Mutating a minibinder against a PadR family regulator

The target was a PadR family transcriptional regulator from Saccharothrix saharensis.

Target sequence: MTPHTRVVLAAVLANHARGEETYGSAVSTERGMYPATVIPILHRIEVLGWLTSRVESDDEWPGDRPRRRYYRPVPGYDARIRDALAEADRRRPLPTLAPLPAKRRTNPG

Starting binder sequence: MSLRELFRLVERLRRRARRGEDVRADLRDIIKILRDVSRGDPFLEELYYVFKQMMKRGSDPSEIVEQIYDALKAFLETLEEQ

Predicted starting complex, target first:
């Protein structure tokens, strides 16, 4: 699982925990990734069957931009996604996502 | 024109851009083709919009070509896995 994929999945889970669906430019803004990187990752994860999506409805769409595609975990898959992220972090910790060692944090001055 | 044919055009344009050629005119043509190819596919339409906005903001043509290349490559790889 690539670092970009881990960041995207973490964003989807965070939004889902708040009762929110995820769209590509939201991840881009929240996590500092190019939309052109995020959009294909969301598509791939949906094809894998971990996410499902819907196109923005007429009631939601303001008409001055393309319709958004909203993603959420397939029902019952949020725990599986969390477990996959935890395993990926255990095998190859990301420096920005892993806790710093206690010794390295003992003198922040 | 198919998505794969568009990808081949982008591959050639990417090599020209990496050699330092001015690719602005060809990039505009690529964006028009992407608009047509993306019709009816919300995923590709979202990508088209991203690149159209990069063009509108005056982003570096070489950078836009690289991002189109990466996005189309990822999309085609996903299709091959189905």

All structures were modelled, and the binding effects estimated from them have not been tested by experiment.

Round 1 applied Phe43Pro/Glu46Lys/Gln82Asn to the starting binder, and predicted binding was much weaker. The original residues had rested against target His43, Ile39 and Val47, respectively. The variant could not be placed reliably on the target, and no single mutation could be blamed. The starting design remained the incumbent.

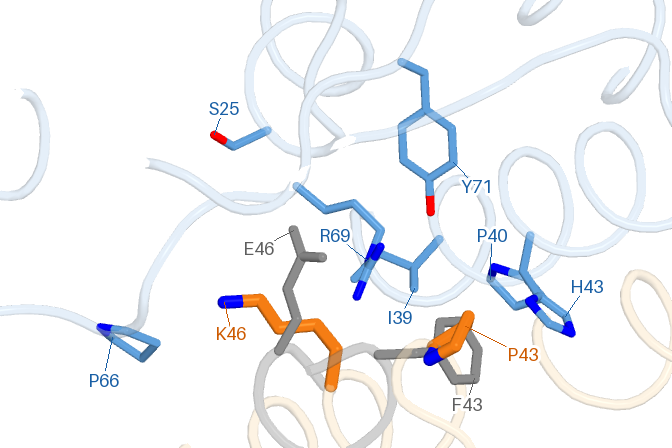
Binder Phe43Pro/Glu46Lys near target Ile39, His43 and Arg69, with old side chains in gray, new ones in orange and target residues in blue. In every panel, a dashed line is a polar contact in that particular model; the text counts only contacts that most of the models share.

Round 2 tried Gln82Ile, which made predicted binding far weaker. Gln82, the binder's C-terminal residue, had touched target Val47. Isoleucine might seem a natural partner for valine, but the modelled complex became uncertain, and the contacts did not explain why.

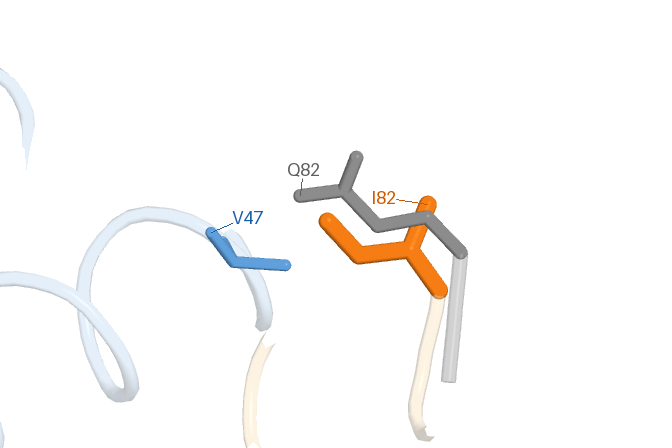
Binder Gln82Ile beside target Val47.

In round 3, Pro42Ile/Phe51Asn/Glu81Asp gave much weaker predicted binding. Binder Pro42 had grazed target Val55 and Arg69, Phe51 had covered target Ala36, and Glu81 had formed a salt bridge with target Arg44. Losing a nonpolar ring or shortening the acid could have hurt, but there was no dependable new structure to check.

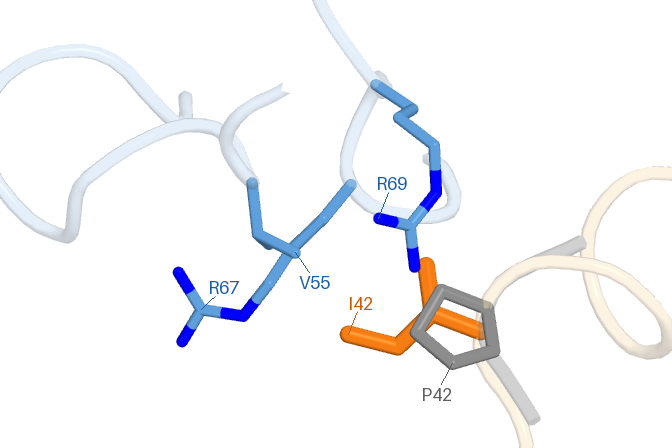
Binder Pro42Ile near target Val55, Arg67 and Arg69.

Phe51Tyr, in round 4, also left predicted binding far weaker. It added only a hydroxyl to the ring that lay against target Ala36, yet the binder's placement became unclear. One inference, consistent with the earlier asparagine, was that this nonpolar contact tolerated polar groups poorly.

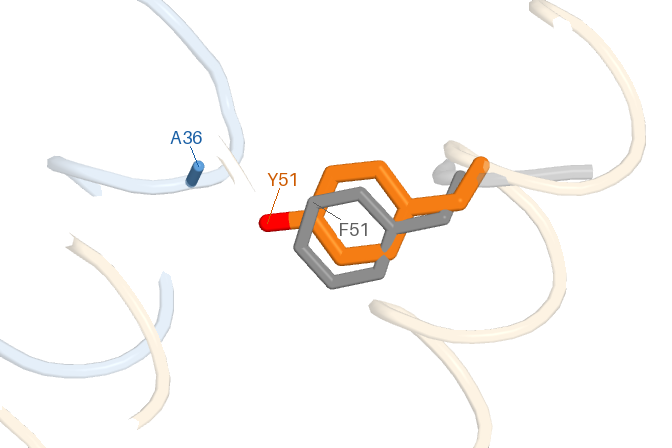
Binder Phe51Tyr next to target Ala36.

Round 5 tested Glu77Leu, and predicted binding was weaker. Glu77, on binder helix 4, had made no lasting contact with the target, and the leucine variant had no well-defined binding arrangement. No lost interaction at this position accounted for the result.

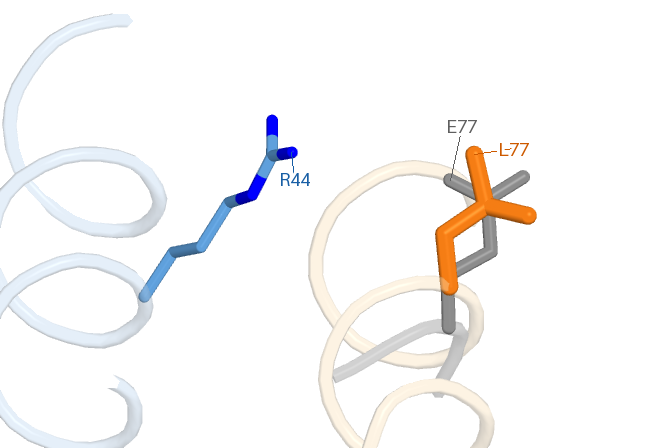
Binder Glu77Leu near target Arg44.

With Phe43Leu/Leu47Pro/Glu77Ser in round 6, predicted binding was much weaker. Binder Phe43 had met target His43, and Leu47 had sat against target Ala36 and Ile39. The new contacts could not be read reliably. A proline well inside helix 3 could have disrupted both backbone hydrogen bonding and nonpolar packing, though it was not tested alone.

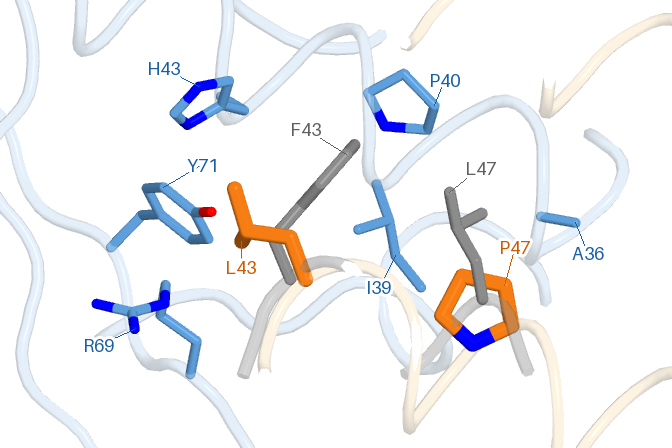
Binder Phe43Leu/Leu47Pro with target Ala36, Ile39, Pro40 and His43.

Round 7 introduced Val50Leu and returned far weaker predicted binding. Val50, on binder helix 3, had fitted against target Pro35. Leucine is also nonpolar but reaches further, so crowding was a plausible cause, although the resulting complex was too uncertain to show it.

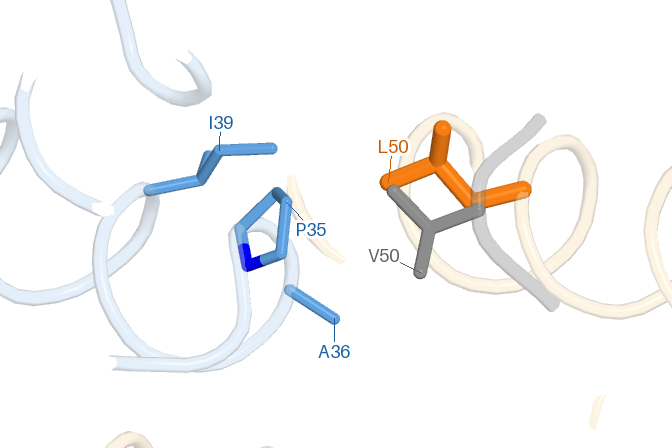
Binder Val50Leu near target Pro35, Ala36 and Ile39.

Tyr49Thr/Ala74Gly/Gln82Ser made predicted binding much weaker in round 8. The original binder residues had contacted target Pro66, Pro40 and Val47, respectively, and the variant found no convincing position. Every replacement was smaller, and glycine tends to loosen helices, so lost packing and lost rigidity may both have contributed.

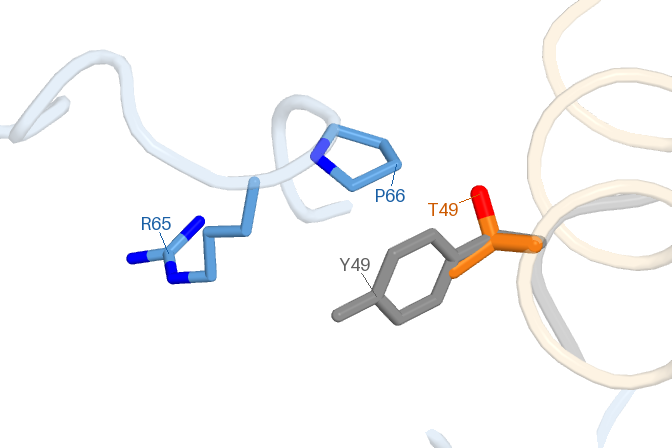
Binder Tyr49Thr, overlaid on the incumbent's pose, near target Arg65 and Pro66.

Round 9 combined Pro42Glu/Glu46Ile/Gln67Ile, and predicted binding came out far weaker. Binder Pro42 had lightly touched target Val55 and Arg69, Glu46 had leaned on target Ile39, and Gln67 on target Tyr34. With the mutations bundled and no trustworthy placement, the cause stayed unresolved.

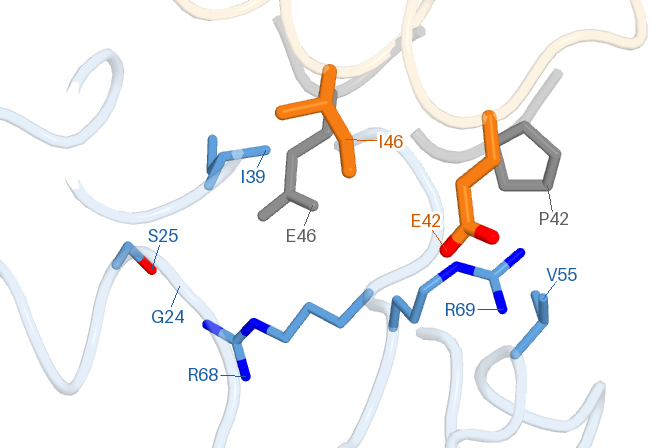
Binder Pro42Glu/Glu46Ile, overlaid on the incumbent's pose, near target Ile39, Val55, Arg68 and Arg69.

In round 10, Tyr49Glu led to much weaker predicted binding. The binder's tyrosine had lain against target Pro66, and aromatic faces generally pair well with proline rings. Glutamate offers no such surface, which may be why the variant lacked a settled binding mode.

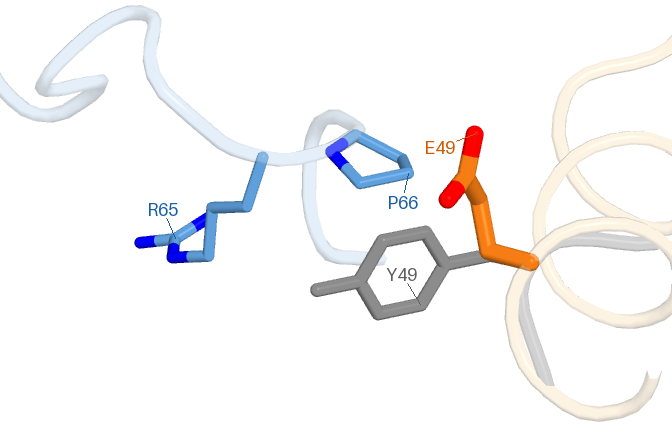
Binder Tyr49Glu, superimposed on the incumbent's pose, beside target Arg65 and Pro66.

Round 11 tried Arg39Pro, and predicted binding was far weaker. Arg39, in the binder loop before helix 3, had no persistent target contact, and the variant could not be positioned with confidence. Proline may have distorted the loop, but the contacts offered no explanation. The starting design was still the incumbent.

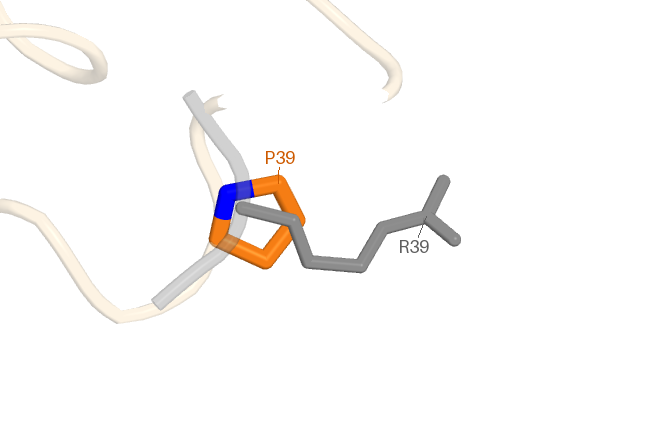
Binder Arg39Pro, overlaid on the incumbent's pose, with no target residue close enough to draw.

Round 12 tried Pro42Thr, and predicted binding was far stronger. At the start of binder helix 3, proline had only brushed target Val55 and Arg69, whereas threonine packed against Val55 and hydrogen-bonded to Arg69. Its methyl and hydroxyl groups probably suited this mixed patch in a way the earlier isoleucine and glutamate might not have, though those came with other mutations. Elsewhere, binder Tyr49 gained contact with target Arg65 and Thr78 with target Arg44, while binder Glu46 left target Ile39. This variant became the incumbent.

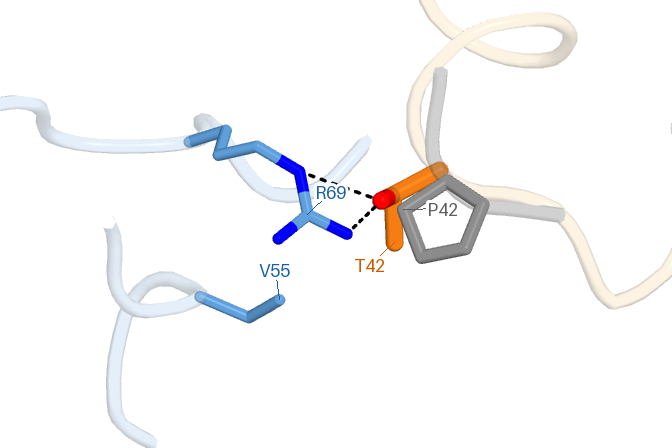
Binder Pro42Thr with target Val55 and Arg69.

Round 13 added Phe43Pro, giving stronger predicted binding. In the incumbent, binder Phe43 had touched target His43 and Arg69, and proline kept only Arg69, so the contacts did not explain the gain. Proline is often tolerated in a helix's first turn and may have helped set the start of helix 3. The same mutation had been part of round 1, suggesting that its companions there, or the neighboring binder Pro42, mattered to that loss. The incumbent now carried Pro42Thr/Phe43Pro.

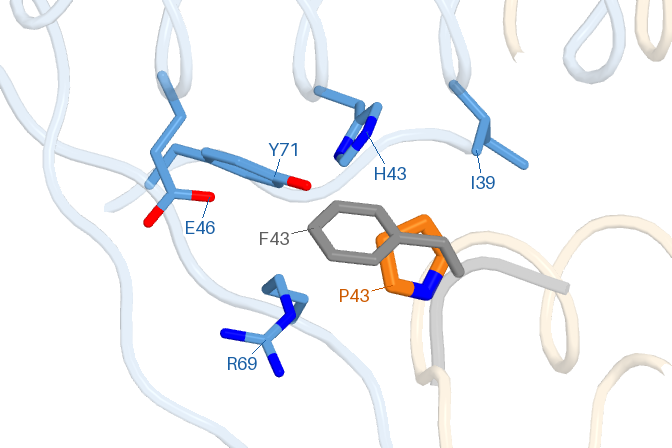
Binder Phe43Pro near target Ile39, His43, Arg69 and Tyr71.

For Glu45Thr/Glu46Ile/Phe51Arg in round 14, predicted binding was much weaker. The binder adopted a different pose. Its Glu45 had skimmed target Pro66, and threonine skimmed both Ile39 and Pro66. Binder position 46 exchanged target Arg68 for Ala36, Ile39 and Pro40, while Arg51 lost the phenylalanine's contact with target Ala36 and found no steady replacement. That fitted the earlier results with polar groups at position 51, although removing acids and adding a base near an arginine-rich target loop could also have hurt. The mutations were dropped.

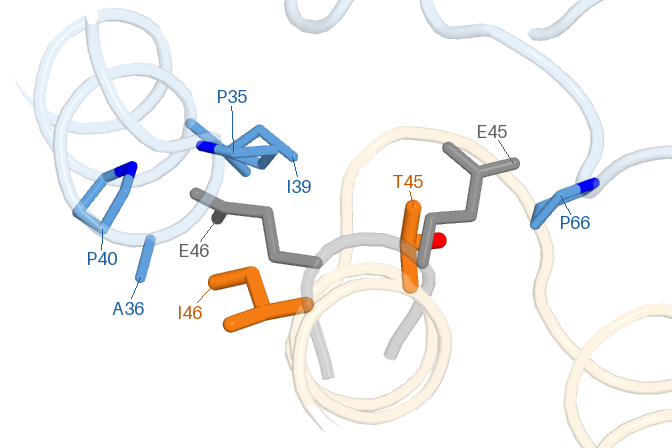
Binder Glu45Thr/Glu46Ile near target Ala36, Ile39, Pro40 and Pro66, with the old binder laid onto the new pose.

In round 15, Tyr48His/Tyr49Trp/Glu81Met made predicted binding stronger. Neither residue at binder position 48 engaged the target consistently. Trp49 kept the tyrosine's contacts with target Arg65 and Pro66 using a broader ring. On binder helix 4, Met81 traded the salt bridge to target Arg44 for packing against Arg44 and Leu48, as suits a flexible nonpolar chain. Added nonpolar contact was a plausible reason for the gain, but no mutation could be credited alone. All three entered the incumbent.

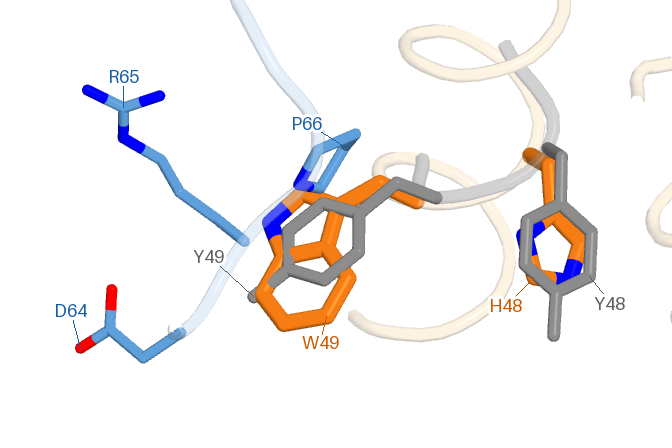
Binder Tyr48His/Tyr49Trp near target Asp64, Arg65 and Pro66.

Round 16 tested Glu66Gln, and predicted binding was essentially unchanged. Neither side chain at this position on binder helix 4 held a steady target contact, so the charge apparently mattered little. The incumbent was retained.

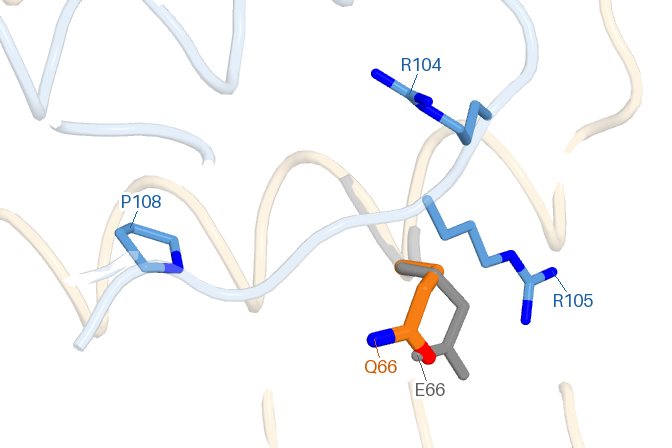
Binder Glu66Gln with target Arg104, Arg105 and Pro108.

The best design overall came from round 15 and carried Pro42Thr/Phe43Pro/Tyr48His/Tyr49Trp/Glu81Met. Its predicted binding was far stronger than the starting design's, and its interface was modelled with confidence.

Final binder sequence: MSLRELFRLVERLRRRARRGEDVRADLRDIIKILRDVSRGDTPLEELHWVFKQMMKRGSDPSEIVEQIYDALKAFLETLEMQ

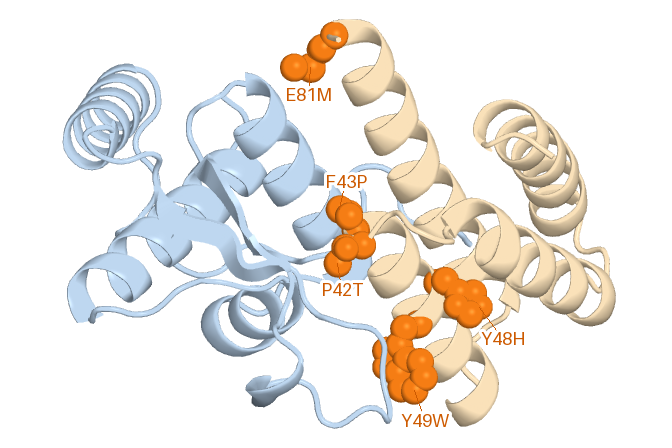
The final complex, with the target in pale blue, the binder in pale orange and side chains that differ from the start as orange spheres.

Against this target, the predictions favored a largely nonpolar interface carried by binder helices 3 and 4. The gains traced to single mutations lay at the start of helix 3: a small hydrogen-bonding threonine at 42 and a proline at 43, both meeting target Arg69. Further along, the favored binder had a large aromatic at 49 against target Arg65 and Pro66, leucine at 47 against target Ala36, Ile39 and Pro40, a compact valine at 50 against target Pro35, and phenylalanine at 51 against target Ala36.

Along helix 4, it kept Gln67 on target Tyr34, a small Ala74 on target Pro40, aromatic Phe75 across target Ile39, Pro40 and His43, and Thr78 among target His43, Arg44 and Val47. Nonpolar Met81 reached target Arg44 and Leu48 without needing a salt bridge, and the terminal Gln82 stayed on target Val47.

Single mutations in the binder argued against an acid at 49, a longer side chain at 50, an added hydroxyl at 51, proline at 39, leucine at 77 and isoleucine at 82. The predictions also disfavored proline at 47 and glycine at 74, though only in combination with other mutations.